# Editing a nanobody against an ExoP galactose-binding-like domain

To cover any part of this target, a binder must displace water from a mixture of nonpolar side chains, charged groups and exposed backbone. Burying nonpolar surface helps only if the shapes fit and the polar groups buried alongside find new partners. The problem is to meet both demands with a few loops.

The target is an ExoP galactose-binding-like domain-containing protein from Paraglaciecola, possibly one domain of it, and the binder is a 125-residue nanobody. Every structure and outcome here is computed, and none is measured.

Target sequence: MELVLTLRINKAPNKHVELSMECNWDWQCRSTIPLKSMLKGLPQNEWLNVPVPVKCFDDGNFDLSKVTTPFILYTGGRMDIDIRSISLITLPEGAFGC

Starting nanobody: DVQLVESGGGLVNPGGSLRLSCAASGRTFSTYVMGWFRQAPGKEREFVVAISGSGVTVDAVSLEGRFTISRDNAKNTVYLQINSLRPEDTAVYYCASAPNKKFGIWMRPEQADYWGQGTLVTVSS

Numbering runs sequentially along each chain, without an antibody numbering scheme. Edited residues always belong to the binder, where positions 53 to 59 lie in the CDR2 loop and 102 to 111 in CDR3. Each trial edits the best design so far, called the reference. The first reference is the starting nanobody, which has no reliably modelled position on the target.

## Trial 1: Phe56, Gln59, Val103 and Glu107

The mutant has phenylalanine in place of Val56, glutamine in place of Asp59, valine in place of Phe103 and glutamate in place of Met107; predicted binding is diminished. CDR2 gains an aromatic ring while CDR3 loses one and acquires a charge. Neither design docks convincingly, so contacts cannot explain the decline.

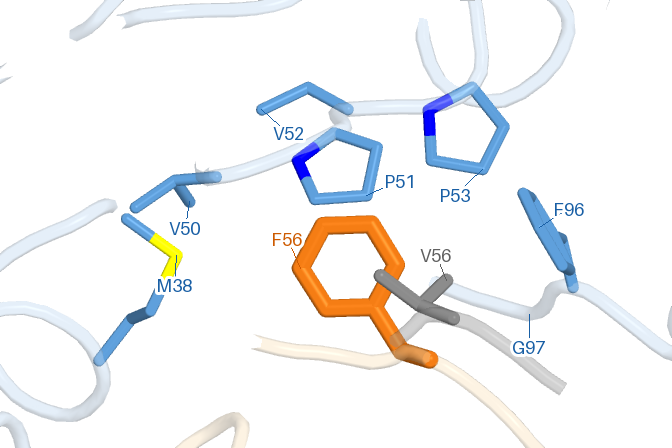
Phenylalanine in place of Val56 with target Val50, Pro51, Pro53 and Phe96, the old side chain in gray, the new in orange and target residues in blue. Each close-up shows one of several predicted models, with close polar atoms joined by dashes; the description keeps to bonds found in a majority of the models.

## Trial 2: Phe107 and Lys108

Phenylalanine in place of Met107 and lysine in place of Arg108, when put into the reference, shift predicted binding unfavorably. These edits preserve a nonpolar residue beside a positive one, and the binder's placement remains uncertain.

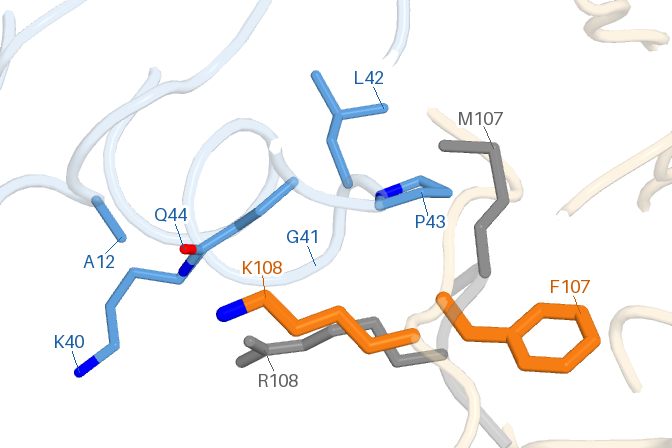
The Phe107 and Lys108 edits with target Lys40 through Gln44.

## Trial 3: Ser59 and Glu108

The binder bearing serine in place of Asp59 and glutamate in place of Arg108 is predicted to underperform the reference. CDR2 loses a negative charge and a CDR3 charge is reversed, but no dependable interface shows which matters.

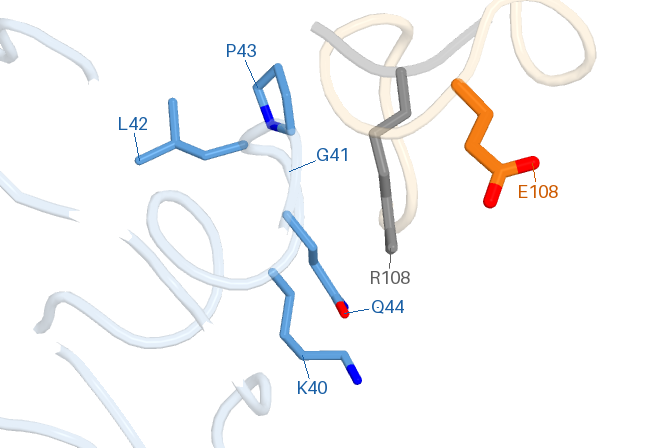
Glutamate in place of Arg108 with target Lys40 through Gln44.

## Trial 4: Glu59, Asn103, Arg107 and Tyr108

Against the target, glutamate in place of Asp59, asparagine in place of Phe103, arginine in place of Met107 and tyrosine in place of Arg108 make for a worse predicted binder. Two nonpolar CDR3 residues become polar, and the docking stays unresolved.

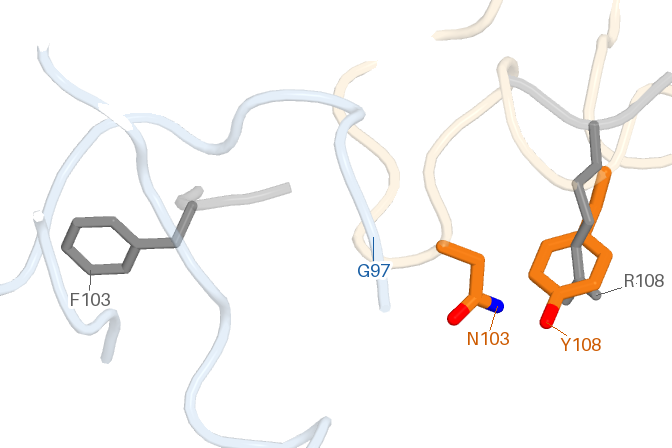
The Asn103 and Tyr108 edits with target Gly97, the old binder laid onto the new pose.

## Trial 5: Leu55 and Tyr59

With leucine in place of Gly55 and tyrosine in place of Asp59, predicted binding suffers. Both add bulk to CDR2, and losing glycine restricts the backbone, though no trustworthy contacts link either effect to the result.

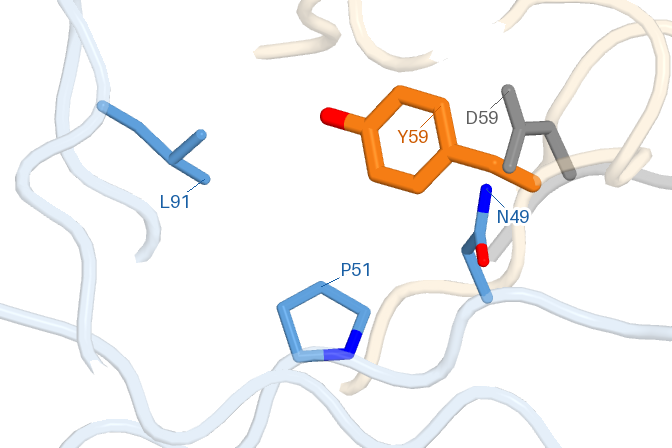
Tyrosine in place of Asp59 with target Asn49, Pro51 and Leu91.

## Trial 6: Leu54, Tyr55, Asp57 and Gln107

This mutant has leucine in place of Ser54, tyrosine in place of Gly55, aspartate in place of Thr57 and glutamine in place of Met107; computed binding is diminished. Extensively rebuilding CDR2 still yields no credible binding geometry.

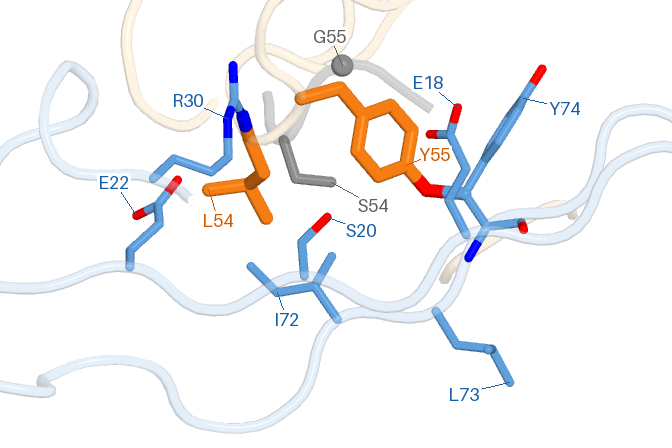
The Leu54 and Tyr55 edits with target Glu18, Glu22, Arg30 and Tyr74, the old binder laid onto the new pose.

## Trial 7: Tyr58 and Leu105

Tyrosine in place of Val58 and leucine in place of Ile105 shift predicted binding unfavorably. One edit adds a ring and the other merely moves a branch point. Their contacts are too uncertain to supply a reason.

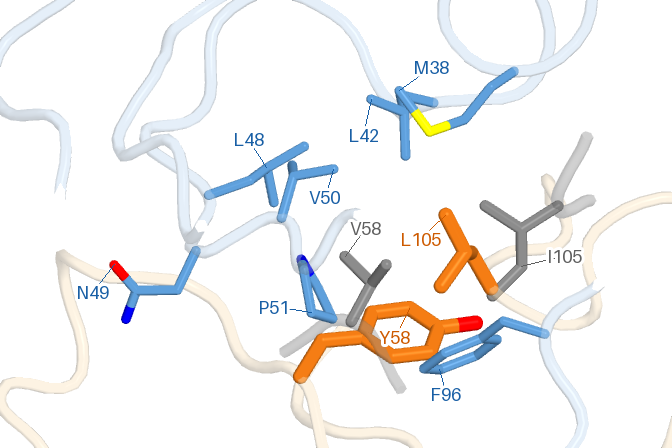
The Tyr58 and Leu105 edits with target Met38, Leu42, Leu48 and Val50.

## Trial 8: Ala54 and Gly59

The binder bearing alanine in place of Ser54 and glycine in place of Asp59 is predicted to perform about like the reference. Removing a hydroxyl and a carboxylate changes little where neither has an established partner, and the edits are not kept.

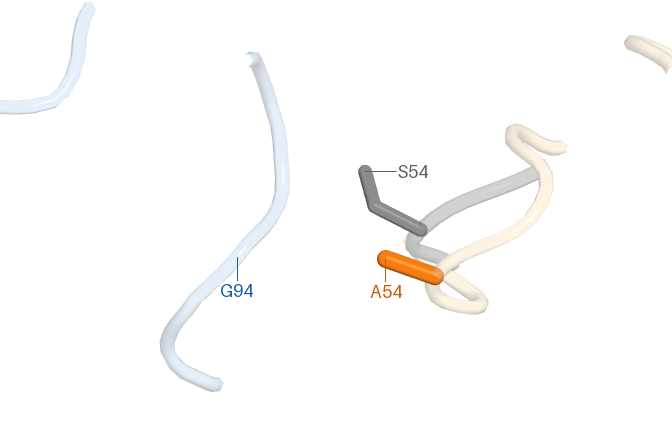
Alanine in place of Ser54 with target Gly94, the old binder laid onto the new pose.

## Trial 9: Asp54 and Phe108

Aspartate in place of Ser54 and phenylalanine in place of Arg108 make for a worse predicted binder. Both make the net charge more negative, but without a settled complex the cause is unknown. The starting nanobody remains the reference.

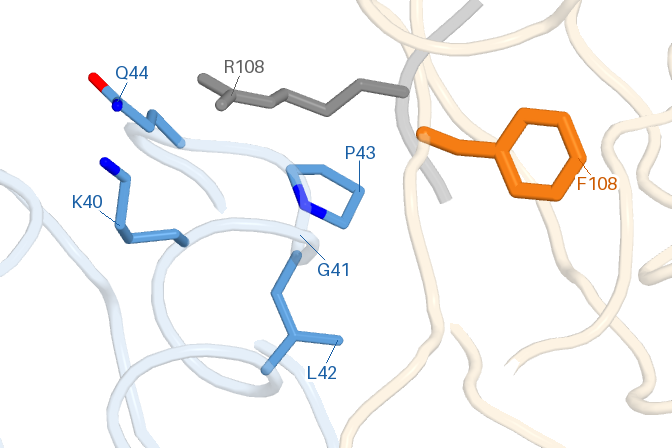
Phenylalanine in place of Arg108 with target Lys40 through Gln44.

## Trial 10: Tyr103 and Arg106

With tyrosine in place of Phe103 and arginine in place of Trp106, predicted binding improves greatly. A well-defined interface now appears. Tyr103 rests against target Ile33, Pro34, Cys56 and Cys98, a nonpolar group suited to an aromatic ring. Arg106 hydrogen-bonds to target Ser37 and lies along Ser37, Met38 and Gly41 on a helix.

Arginine's flexible stem and polar tip plausibly suit this mixed surface better than a rigid indole, although the trial does not separate the edits. Both are carried forward.

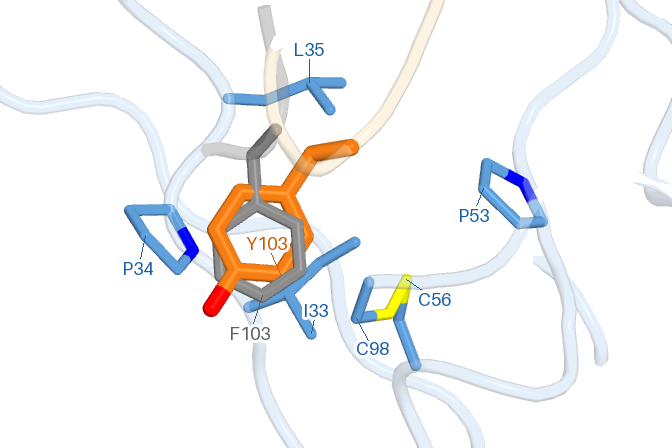
Tyrosine in place of Phe103 with target Ile33, Pro34, Cys56 and Cys98.

## Trial 11: Thr54 and Lys108

The mutant has threonine in place of Ser54 and lysine in place of Arg108; predicted binding is enhanced. Ser54 touches target Ala95, whereas Thr54 lies along target Phe96, Gly97 and Cys98, pairing backbone to backbone with Phe96 and hydrogen-bonding to the Gly97 backbone. Its added methyl may help seat the loop. Nearby, binder Val56 trades target Phe96 for Pro53.

Lys108 keeps arginine's hydrogen bond to the backbone of target Lys40 but loses those to Gly41 and Leu42, and binder Arg106 loses its bond to target Ser37. The CDR2 gains may outweigh these losses. Both edits enter the reference.

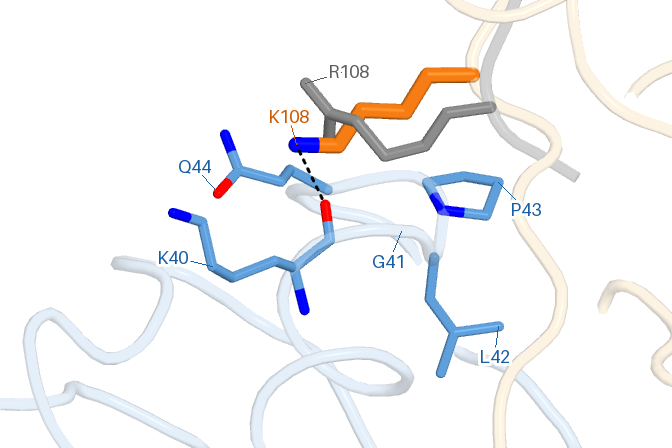
Lysine in place of Arg108 with target Lys40 through Gln44.

## Trial 12: Tyr54, Trp58, Asn106 and Trp108

Tyrosine in place of Thr54, tryptophan in place of Val58, asparagine in place of Arg106 and tryptophan in place of Lys108 shift predicted binding very unfavorably. The binder no longer has a defined seat. In the reference, Thr54 and Lys108 bond to target backbone, and Val58 fits against target Leu42, Leu48 and Val50. Large rings may crowd these close approaches, though no single edit can be blamed.

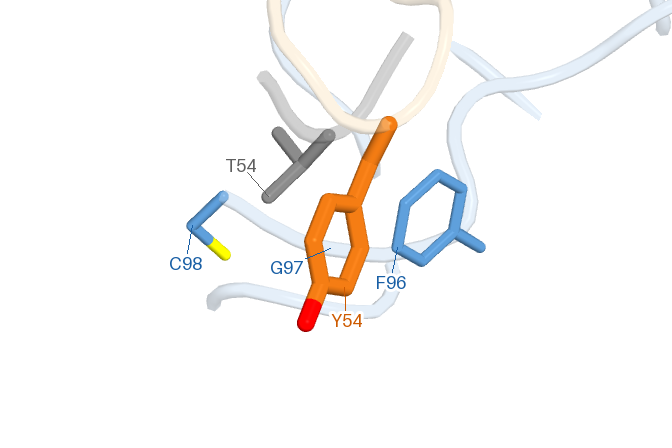
Tyrosine in place of Thr54 with target Phe96, Gly97 and Cys98, the variant laid onto the earlier pose.

## Trial 13: Asp56 and Ile103

The binder bearing aspartate in place of Val56 and isoleucine in place of Tyr103 is predicted to fall far below the reference. Its docking becomes unreliable. Val56 covers target Pro51, Pro53 and Ala95, whose side chains offer a carboxylate no substitute for water. Isoleucine remains nonpolar but may lack the ring's reach across target Ile33, Pro34, Cys56 and Cys98. Either change could account for the loss.

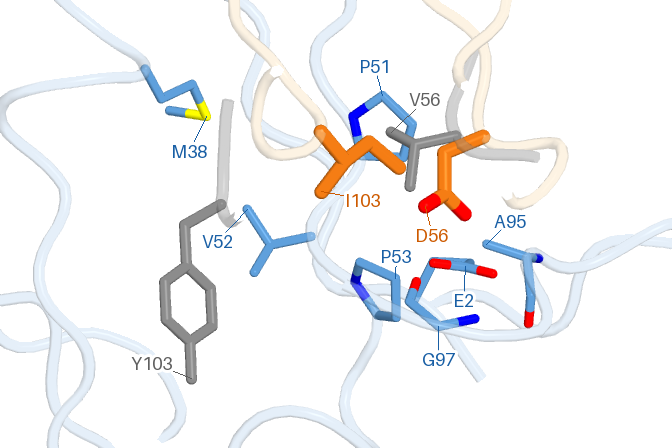
The Asp56 and Ile103 edits with target Met38, Pro51, Pro53 and Ala95, the variant laid onto the earlier pose.

## Trial 14: Phe53, Trp54, Tyr59 and Tyr102

Phenylalanine in place of Gly53, tryptophan in place of Thr54, tyrosine in place of Asp59 and tyrosine in place of Lys102 make for a far worse predicted binder. Again the interface loses definition. In the reference, Gly53 grazes target Phe96, Thr54 bonds to that residue's backbone, Lys102 touches target Cys98, and Asp59 hydrogen-bonds to target Asn49. The new rings may leave too little room for this arrangement.

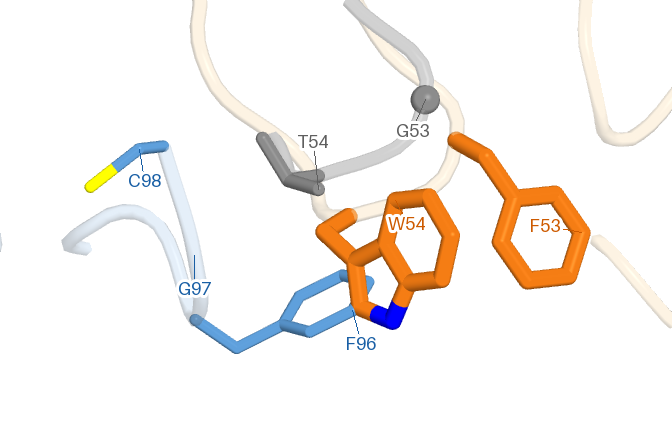
The Phe53 and Trp54 edits with target Phe96, Gly97 and Cys98, the variant laid onto the earlier pose.

## Trial 15: Arg53, Ile58, Thr59 and Val105

With arginine in place of Gly53, isoleucine in place of Val58, threonine in place of Asp59 and valine in place of Ile105, predicted binding suffers badly. Arg53 finds no lasting partner, and its neighbor Thr54 loses its hydrogen bonds to target Phe96 and Gly97. Ile58 keeps target Val50 but loses Leu42 and Leu48. Thr59 still bonds to target Asn49, while position 105 remains peripheral.

Binder Glu46 also approaches the target's like-charged Glu46. The pattern suggests a displaced CDR2, for which new contacts from binder Val56 and Glu64 do not compensate.

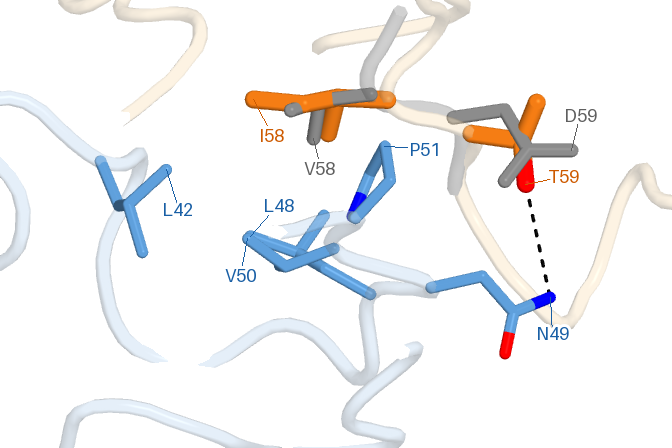
The Ile58 and Thr59 edits with target Leu42, Leu48, Asn49 and Val50.

## Trial 16: Ile56, Phe103, Phe107 and Asn111

The mutant has isoleucine in place of Val56, phenylalanine in place of Tyr103, phenylalanine in place of Met107 and asparagine in place of Gln111; predicted binding is enhanced. Ile56 leaves target Ala95 but stays on Pro51 and Pro53, which suit its nonpolar side chain. Phe103 covers the same patch as tyrosine, so the hydroxyl appears dispensable, although a backbone bond to target Cys98 is lost. Phe107 preserves the backbone bond to target Gly41, which Asn111 only skims.

Elsewhere, binder Arg106 regains target Ser37 and Met38, and Thr54 gives up target Gly97 and Cys98 for further hydrogen bonding to Phe96. The gain may come from this overall resettling. All four edits are carried forward. Phe107 and Lys108, unfavorable together in trial 2, now share the reference, a reminder that edits depend on their background.

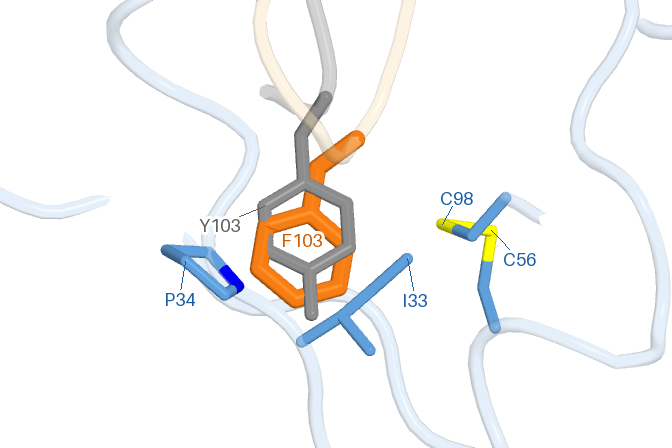
Phenylalanine in place of Tyr103 with target Ile33, Pro34, Cys56 and Cys98.

## Trial 17: Asn59, Tyr104, Leu107 and Glu111

Asparagine in place of Asp59, tyrosine in place of Gly104, leucine in place of Phe107 and glutamate in place of Asn111 shift predicted binding very unfavorably. Asn59 and Leu107 retain their predecessors' hydrogen bonds, and Glu111 stays at the rim. Tyr104 even adds contact with target Ser37 and Met38.

However, binder Phe103 slips off target Pro34, and Thr54 loses its hydrogen bonds to target Phe96. Filling the glycine position may gain local contact at the expense of the wider fit, though this edit is not tested alone.

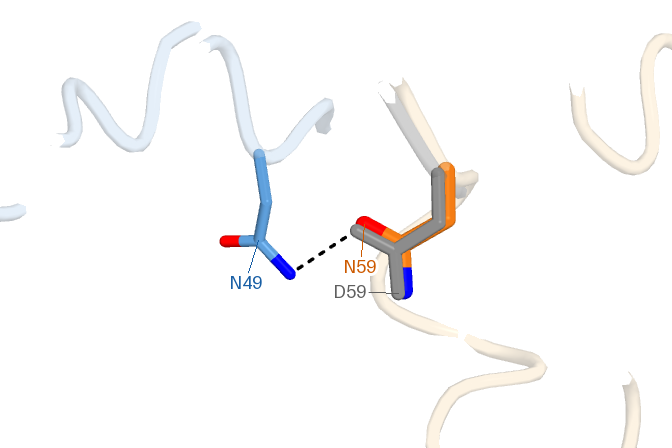
Asparagine in place of Asp59 with target Asn49.

## Trial 18: Glu58 and Lys106

The binder bearing glutamate in place of Val58 and lysine in place of Arg106 is predicted to perform far worse than the reference. No reliable docking survives. Val58 sits against target Leu42, Val50 and Pro51, where burying a charge should be costly. Lysine keeps arginine's charge but may not reproduce its fit and hydrogen bond at target Ser37. The two effects cannot be separated.

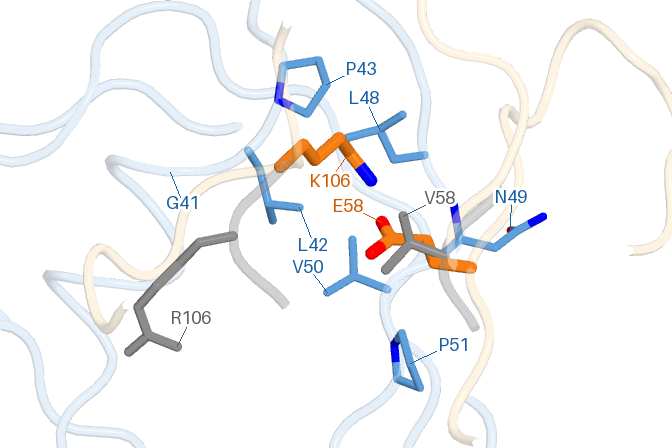
The Glu58 and Lys106 edits with target Gly41, Leu42, Val50 and Pro51, the variant laid onto the earlier pose.

## The resulting design

The best design comes from trial 16 and is predicted to bind far better than the start, with a well-defined interface. It carries Thr54, Ile56, Arg106, Phe107, Lys108 and Asn111, and position 103 has returned to phenylalanine.

Final nanobody: DVQLVESGGGLVNPGGSLRLSCAASGRTFSTYVMGWFRQAPGKEREFVVAISGTGITVDAVSLEGRFTISRDNAKNTVYLQINSLRPEDTAVYYCASAPNKKFGIRFKPENADYWGQGTLVTVSS

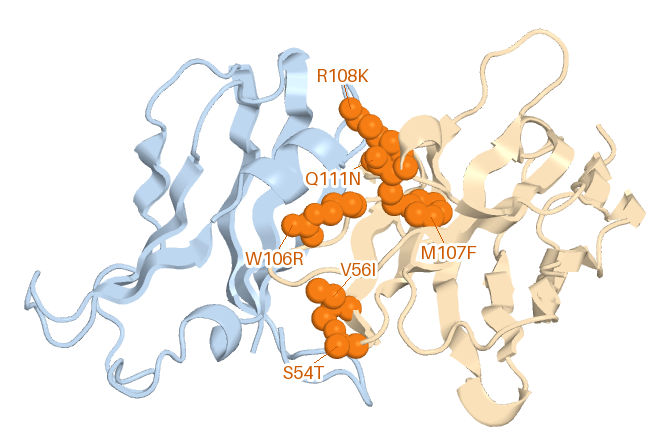
The final complex, with the target in pale blue, the binder in pale orange and side chains that differ from the start as orange spheres.

## What the target wants from a binder

The predictions favor nonpolar side chains of fitting size: an aromatic ring at binder position 103 against target Ile33, Pro34, Cys56 and Cys98, valine or isoleucine at 56 against the target's prolines, and valine at 58 against target Leu42, Val50 and Pro51. The framework contributes too, with binder Phe47 against target Pro43 and Leu48, and Val61 pairing with the backbone of target Trp47.

Hydrogen bonds, many to backbone, appear to keep these patches in register. The favored arrangement has binder Thr54 at target Phe96, Asp59 at target Asn49, Arg106 at target Ser37, and Phe107 and Lys108 along the target backbone at Lys40 and Gly41.

The predictions disfavor designs with acidic residues at 56 or 58, large rings at 54, or bulky replacements for Gly53 and Gly104. Because every trial combines edits, these preferences are inferences about groups of changes, and whether any design really binds remains unknown.